# Substitutions in a minibinder against a DUF2846 domain-containing protein

The target was a DUF2846 domain-containing protein from Cytophagales.

Target sequence: MKNKPIRKLFLIVIIFSLFSCERRKSLYIYISNESYDQKEVPINVFIDDSLYIEDTIHFSIVSNNFDSYVFKIDNGDHEVKVVTDNLIEIKEIDFPKENYLTILYRYKLLGQEGREFYKNLYGKDHGYDTVLNPKQILIGIEENQDHVMY

Starting binder: QNNDIFYRVDGFFLTEEEYDIYKKLLKEAKELGPEYVRKLKKLLKIVQELGVFEDLEVAFNKLKKQ

In silico complex, binder last:
Amino acid sequence: MKNKPIRKLFLIVIIFSLFSCERRKSLYIYISNESYDQKEVPINVFIDDSLYIEDTIHFSIVSNNFDSYVFKIDNGDHEVKVVTDNLIEIKEIDFPKENYLTILYRYKLLGQEGREFYKNLYGKDHGYDTVLNPKQILIGIEENQDHVMY
Amino acid sequence: QNNDIFYRVDGFFLTEEEYDIYKKLLKEAKELGPEYVRKLKKLLKIVQELGVFEDLEVAFNKLKKQ
Repeated sequence: MKNKPIRKLFLIVIIFSLFSCERRKSLYIYISNESYDQKEVPINVFIDDSLYIEDTIHFSIVSNNFDSYVFKIDNGDHEVKVVTDNLIEIKEIDFPKENYLTILYRYKLLGQEGREFYKNLYGKDHGYDTVLNPKQILIGIEENQDHVMY
Repeated sequence: QNNDIFYRVDGFFLTEEEYDIYKKLLKEAKELGPEYVRKLKKLLKIVQELGVFEDLEVAFNKLKKQ
């Protein structure tokens, strides 16, 4: 084996490998529990019927990237299924073009602060629904993200 | 389209529908002056914290009359 030419080739291969790994797109999934009345929600995420995420998500109304998940998947069309309690939401994505998913869980009942807001806004005898937001899964899809972002 | 987009506004996630409402109100607030932009952003925080975004426009319209 040749010592010095092999070292230069090895360095070139390492550099190409690092660039290739950094240029390969990843699927990013951010999950937020925006439920005022369910402070912890169990969420499962399936990609093509395989379980990728099984977690309990704590309530927050402020976005952050601490709950982001990162995966390597094959290029092409994928079915993403999100399951919480009795809810199922399904989206199809074209990876790597569509490579960032935001999953929001929303649930809100009318509480004391909400009643005060409504009284100030609409008056004392305003009729109101006790469910402000029904339980729902919302899935947003963004394209061409290279890293986890807010 | 079947694919939704979320918008980040002052640290909150808004749906496209919510963002379209907010953009409209923000345009109106800018036409009225910087005081109303500040009032709208404060009101957005209140309605987001209470989970009553659907009432943002009604609340801002009342604020404009005050």

Every structure and every effect on binding described here came from computation rather than experiment.

## Round 1: Ala59 to Lys

Changing Ala59 to Lys brought a large predicted loss of binding relative to the starting design, which remained the incumbent. The alanine, in the binder's third helix, had packed against target Leu121. With lysine no reliable pose emerged, suggesting that a long, charged side chain fitted poorly beside that leucine.

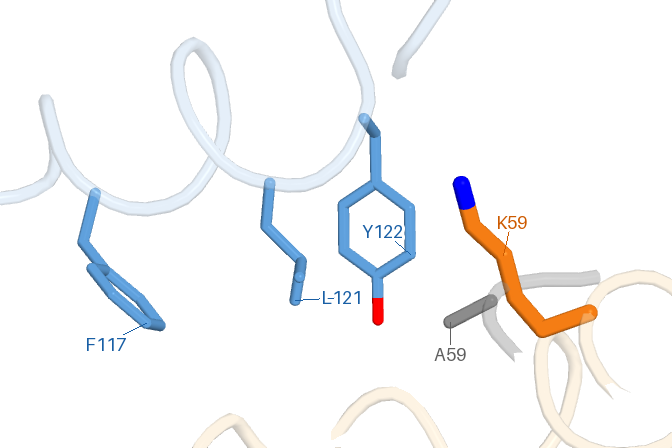
Ala59 to Lys near target Phe117, Leu121 and Tyr122, with the old side chain gray, the new one orange and target residues blue. Here and below, any dashes link polar atoms that lie close in one sampled model; the text goes by what most predictions agree on, which may be fewer bonds.

## Round 2: Ile5 to Lys

When Ile5 to Lys was introduced, predicted binding improved, and the variant became the incumbent. In the binder's N-terminal loop, isoleucine had only grazed target Ile141. Lysine also brushed target Glu142, whose opposite charge may explain the gain.

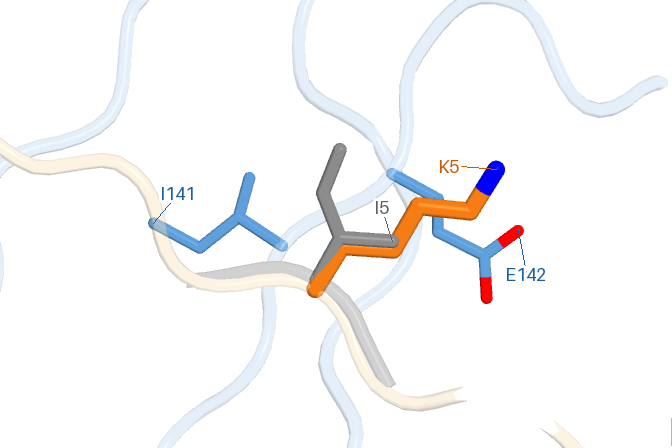
Ile5 to Lys beside target Ile141 and Glu142.

## Round 3: Leu50 to Ala

Modelled binding by the Leu50 to Ala variant trailed that of the incumbent. From the binder's second helix, leucine had rested on target Glu113 and Phe117. Alanine, probably too short to reach them, made only glancing contact with target Lys108 and Leu132.

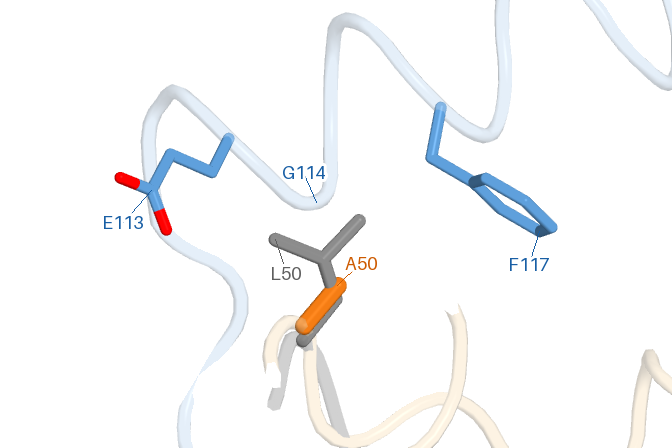
Leu50 to Ala near target Glu113, Gly114 and Phe117.

## Round 4: Phe12 to Ile

Phe12 to Ile gave a looser predicted binder than the incumbent. Phenylalanine, on the binder's second strand, had lain against target Ile61, whereas isoleucine found no lasting partner. Hydrogen bonds to target Glu98 and Tyr36 also disappeared elsewhere. The ring apparently offered reach that the smaller, branched side chain lacked.

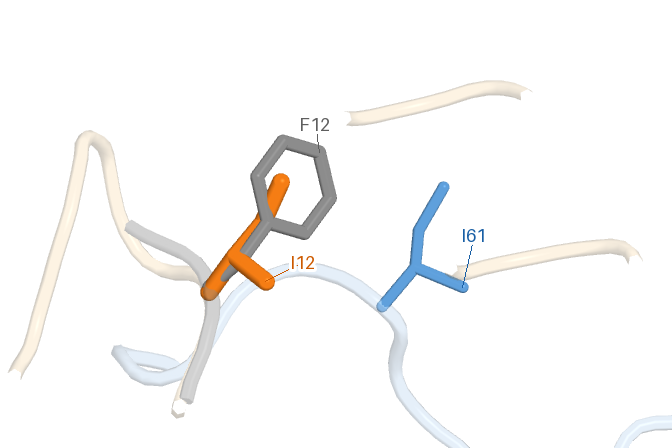
Phe12 to Ile beside target Ile61.

## Round 5: Asp55 to Leu

With Asp55 to Leu, the prediction was essentially no change in binding, and the incumbent stayed. Aspartate, in the third helix, had packed against and hydrogen-bonded to target Tyr118 and Tyr122. Leucine gave up the bonds but extended the packing to target Phe117 and Leu121, plausibly an even exchange.

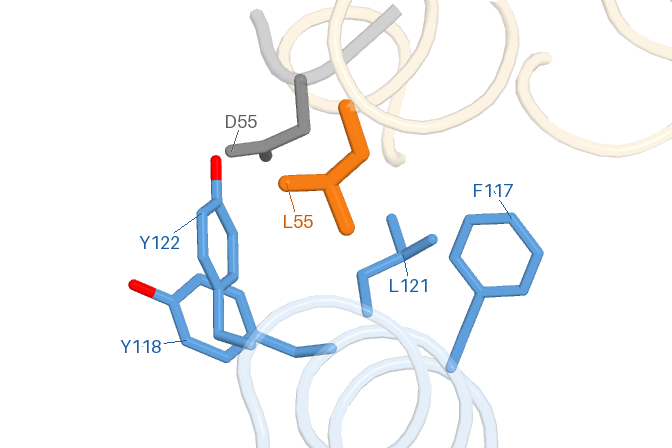
Asp55 to Leu among target Phe117, Tyr118, Leu121 and Tyr122.

## Round 6: Val47 to Glu

When Val47 to Glu entered the incumbent, predicted binding weakened sharply. Valine, in the second helix, had packed on target Phe117, and the variant could not be placed with confidence. A carboxylate was probably costly to bury against an aromatic ring.

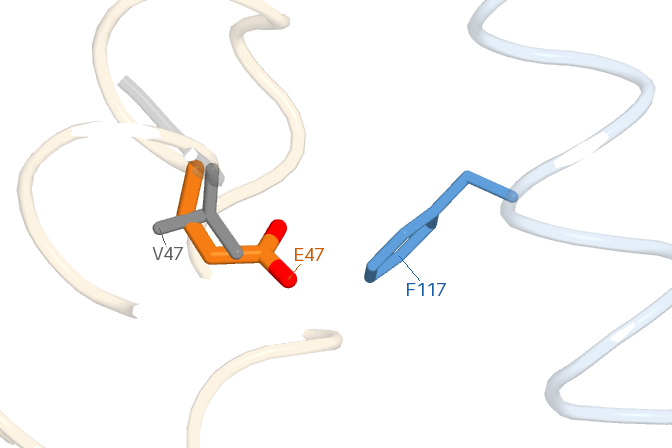
Val47 to Glu near target Phe117, with the variant laid onto the earlier design's pose.

## Round 7: Asp4 to Glu, Gln48 to Ala, Val58 to Ile

Computed binding by the variant carrying Asp4 to Glu, Gln48 to Ala and Val58 to Ile fell short of the incumbent's. The backbone hydrogen bond of binder residue 4 moved from target Ile141 to Ile139, and binder Asn3 lost its bond to target Glu98. The other substituted positions kept their contacts. The displaced N-terminal loop may have mattered, but no substitution was isolated.

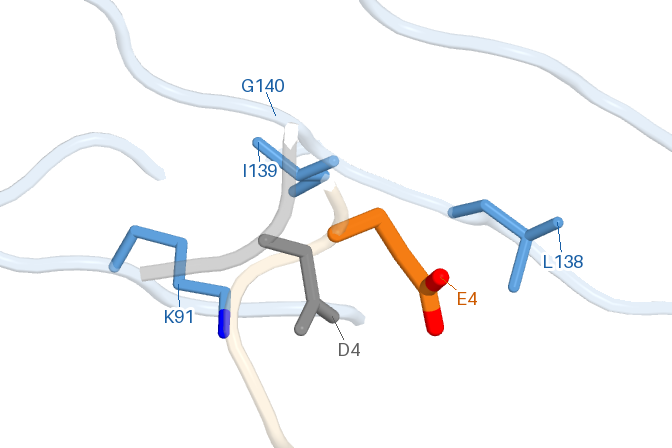
Asp4 to Glu near target Lys91, Leu138, Ile139 and Gly140.

## Round 8: Phe13 to Leu, Gln48 to Tyr, Glu49 to Gln

Phe13 to Leu, Gln48 to Tyr and Glu49 to Gln yielded a binder predicted to be about as tight as the incumbent, which was retained. On the second strand, Leu13 kept the backbone bond to target Arg106 but lost the ring's packing on target Ser63, Thr102 and Leu104. Binder Tyr48 added a hydrogen bond to target Glu34 and packing on Glu34 and Ile61, while binder Gln49 remained peripheral. Gains and losses may have cancelled.

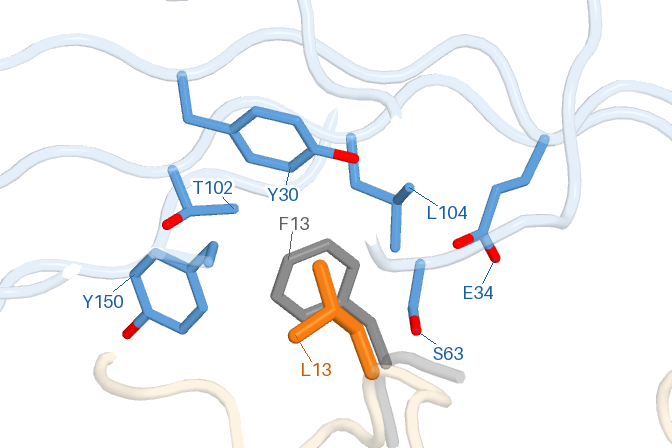
Phe13 to Leu near target Tyr30, Glu34, Ser63, Thr102, Leu104 and Tyr150.

## Round 9: Ala59 to Leu

Taking on Ala59 to Leu cost the binder predicted affinity. Leucine reached target Phe117 as well as Leu121, but binder Val47 lost its packing on Phe117 and binder Lys62 its bond to the backbone of target Asn120. Together with the lysine result, this suggested little room at position 59.

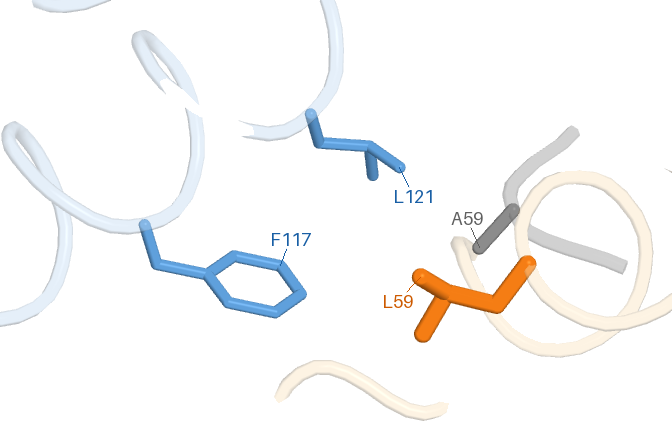
Ala59 to Leu beside target Phe117 and Leu121.

## Round 10: Leu50 to Gln

When Leu50 to Gln was introduced, modelled binding improved, giving a new incumbent. Glutamine preserved the packing on target Glu113 and Phe117 that alanine had lost. The backbones of binder Gln48 and Gly51 gained hydrogen bonds to target Lys108, while binder Gly11 lost its bonds to target Ser63. A long side chain with a polar tip may have suited this partly charged surface.

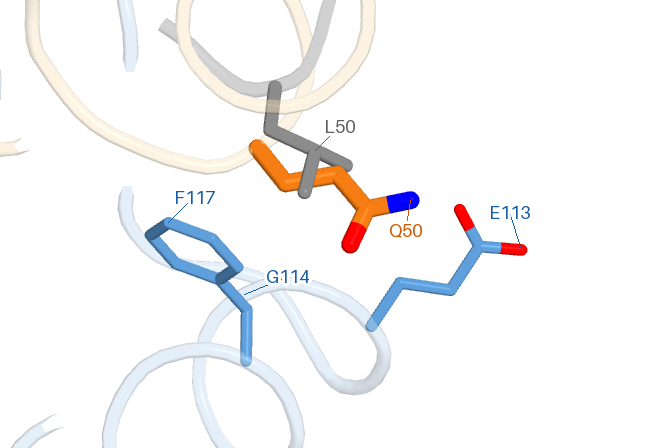
Leu50 to Gln near target Glu113, Gly114 and Phe117.

## Round 11: Asn3 to Gln, Asp4 to Ala, Phe6 to Trp

Predicted binding with Asn3 to Gln, Asp4 to Ala and Phe6 to Trp lagged behind the incumbent's. Binder residue 3 stayed marginal, and Ala4 kept the backbone bond to target Ile141. Like phenylalanine, Trp6 covered target Thr102, Leu104 and Leu138 through Gly140. Binder Phe13 lost contact with target Tyr30, but the contacts offered no clear explanation.

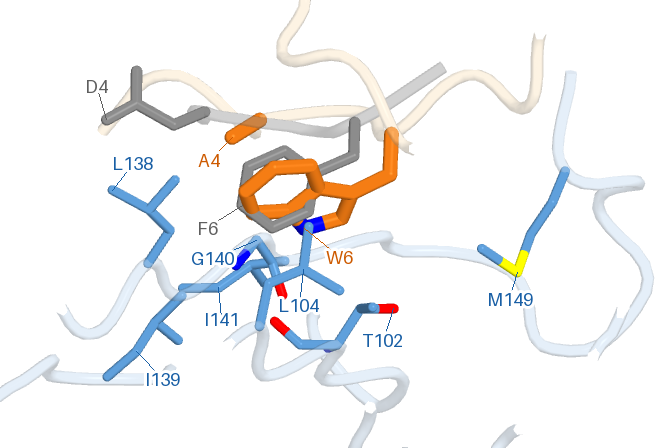
Phe6 to Trp and Asp4 to Ala near target Thr102, Leu104, Leu138 through Ile141, and Met149.

## Round 12: Phe13 to Met

Phe13 to Met produced a binder of much the same computed affinity, leaving the incumbent in place. Methionine exchanged packing on target Tyr30, Glu34, Thr102 and Tyr150 for Ser63 and Phe66, keeping Leu104 and the backbone bond to Arg106. This site seemed to accept differently shaped hydrophobic side chains.

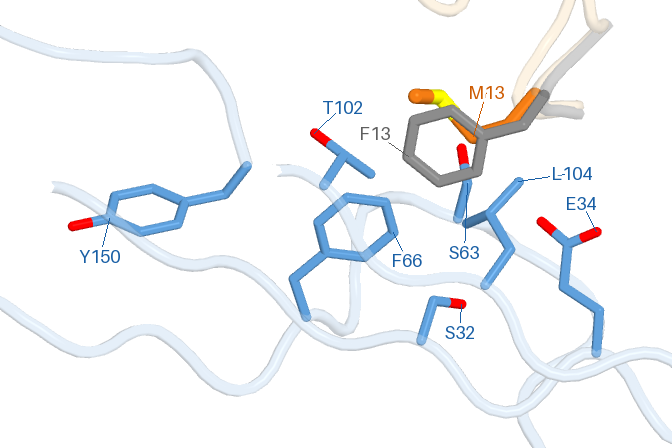
Phe13 to Met near target Ser32, Glu34, Ser63, Phe66, Thr102, Leu104 and Tyr150.

## Round 13: Asn2 to His, Phe13 to Trp, Asp55 to Glu

Adopting Asn2 to His, Phe13 to Trp and Asp55 to Glu improved predicted binding, and all three were carried forward. His2 lost the asparagine's contacts with target Glu92 and Ile141. Trp13 retained the phenylalanine's partners except target Tyr150. The longer Glu55 kept the hydrogen bonds to target Tyr118 and Tyr122 and added packing on Tyr122. Credit could not be assigned to any one substitution.

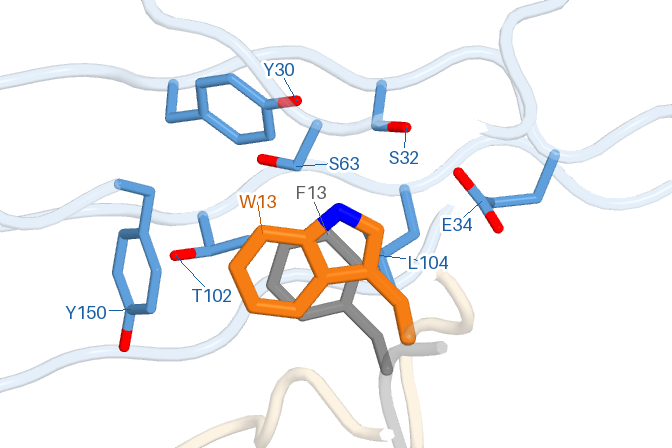
Phe13 to Trp near target Tyr30, Ser32, Glu34, Ser63, Thr102, Leu104 and Tyr150.

## Round 14: Glu18 to Asp, Val52 to His, Glu55 to Phe

When Glu18 to Asp, Val52 to His and Glu55 to Phe were introduced, predicted binding weakened greatly. In the binder's first helix, the shorter Asp18 lost the salt bridge to target Arg106. His52 merely skimmed target Leu132, where valine had packed, and Phe55 could not hydrogen-bond to the target tyrosines. The pose shifted, breaking binder Asp4's backbone bond to target Ile141. Any of these losses could have contributed.

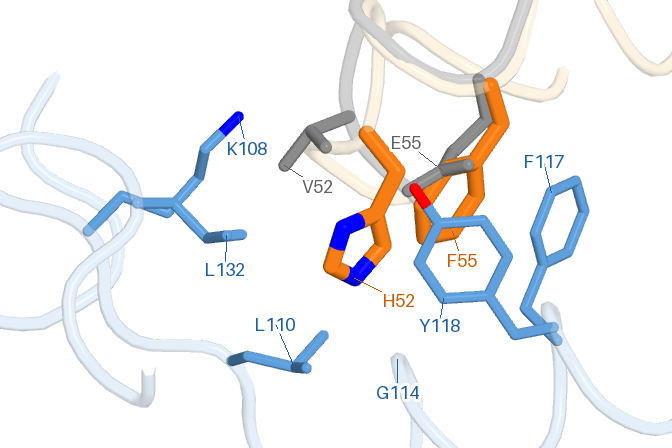
Glu55 to Phe and Val52 to His near target Lys108, Leu110, Gly114, Phe117, Tyr118 and Leu132, with the old binder laid onto the new pose.

## Round 15: Phe6 to Trp, Glu18 to Arg, Ala59 to Gly

Modelled binding with Phe6 to Trp, Glu18 to Arg and Ala59 to Gly fell far below the incumbent's. No dependable pose remained. Arginine might have repelled target Arg106, the glutamate's former partner, but glycine could also have loosened the third helix, and the bulkier ring at position 6 could not be excluded.

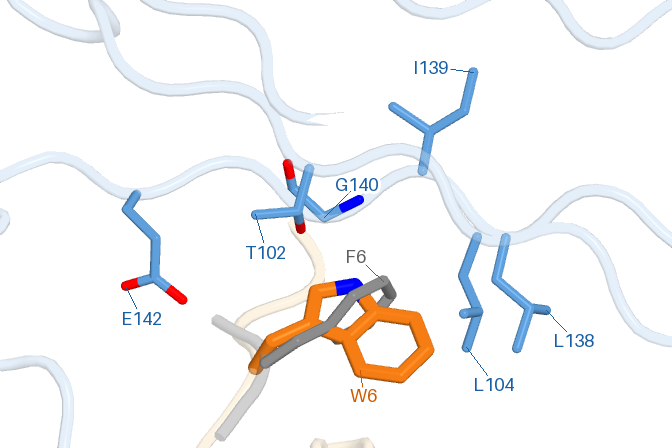
Phe6 to Trp near target Thr102, Leu104, Leu138, Ile139, Gly140 and Glu142.

## Round 16: Val58 to Pro

Val58 to Pro made a far looser predicted binder than the incumbent. Valine had packed on target Leu121 and Tyr122, whereas proline only brushed Tyr122. The backbone bonds from binder residues 48, 49 and 51 to target Lys108 also vanished. Proline, lacking an amide hydrogen, probably distorted the third helix.

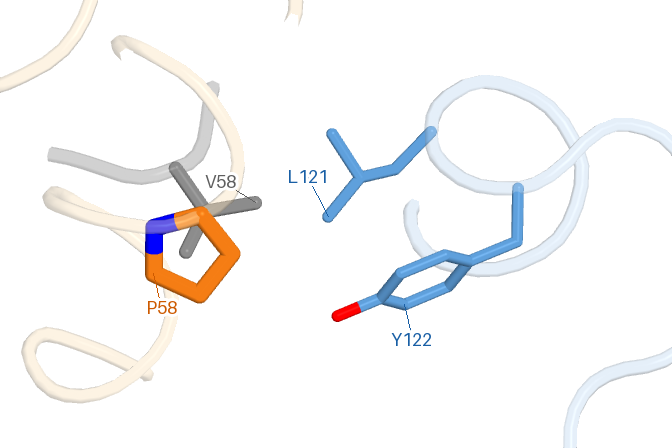
Val58 to Pro beside target Leu121 and Tyr122.

## Round 17: Gly11 to Tyr, Val52 to Met, Lys62 to Trp

With Gly11 to Tyr, Val52 to Met and Lys62 to Trp, the expected result was a large loss of binding. The model found no trustworthy pose. Tyrosine may have strained the binder's turn near target Ile61, methionine may have crowded target Leu132, and tryptophan was unlikely to reproduce lysine's bonds to the backbone of target Asn120 and Leu121. Their effects were not separated.

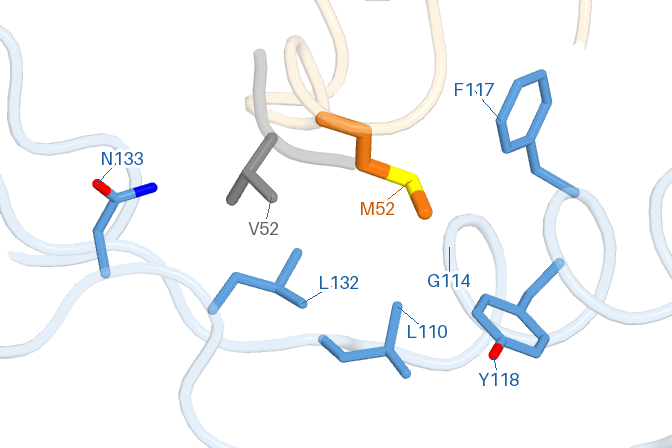
Val52 to Met near target Leu110, Gly114, Phe117, Tyr118, Leu132 and Asn133.

## Round 18: Val52 to Ala

When Val52 to Ala was introduced alone, predicted binding dropped steeply. In the loop between the binder's second and third helices, alanine lost the packing on target Leu132 and only grazed target Phe117 and Tyr118. The neighbouring backbone bonds to target Lys108 disappeared too, suggesting that valine had held this loop in position.

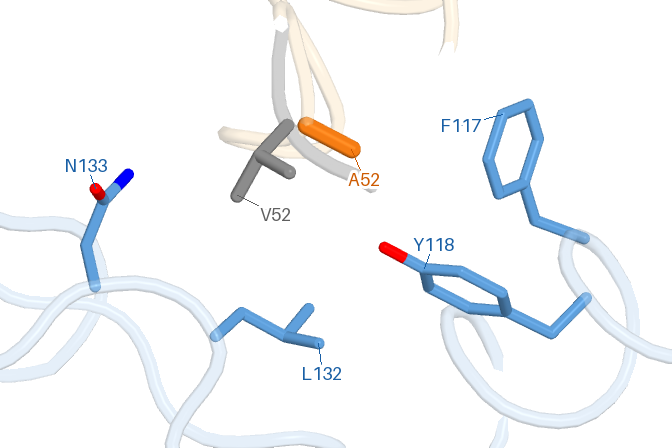
Val52 to Ala near target Phe117, Tyr118, Leu132 and Asn133.

## What the target wants from a binder

The best design came from round 13 and carried Asn2 to His, Ile5 to Lys, Phe13 to Trp, Leu50 to Gln and Asp55 to Glu. Its interface was modelled with confidence, and its predicted binding far surpassed that of the starting design.

Final binder: QHNDKFYRVDGFWLTEEEYDIYKKLLKEAKELGPEYVRKLKKLLKIVQEQGVFEELEVAFNKLKKQ

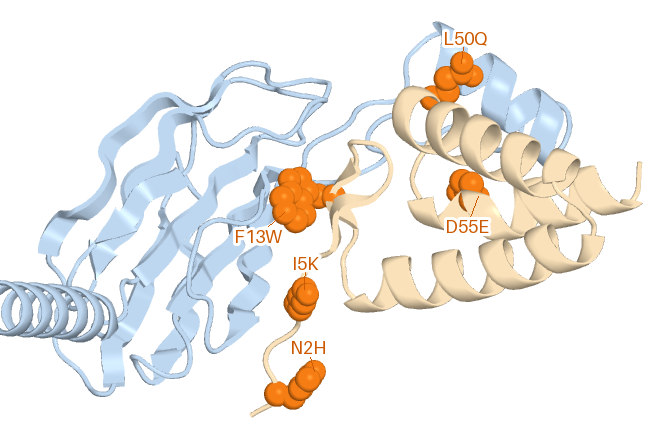
The final complex, with the target pale blue, the binder pale orange and side chains that differ from the start as orange spheres.

Against the target's strands, the predictions favored phenylalanine at binder position 6 and a large hydrophobic residue at 13, both on target Thr102 and Leu104, with phenylalanine kept at 12. Binder Lys5 and Glu18 formed salt bridges with target Glu142 and Arg106, and the backbone of binder residue 4 paired with target Ile141.

Around the target helix bearing Phe117, Tyr118, Leu121 and Tyr122, they favored compact nonpolar residues at binder positions 47, 58 and 59, glutamine at 50, and a side chain at 55 able both to pack and to hydrogen-bond. Binder Val52 on target Leu132 appeared to support the backbone bonds to target Lys108.

The predictions argued against charge at binder position 47, bulk at 59, proline at 58 and trimming 50 or 52 to alanine. Shortening or reversing the charge of binder Glu18 also looked unfavorable, though it was tried only alongside other substitutions.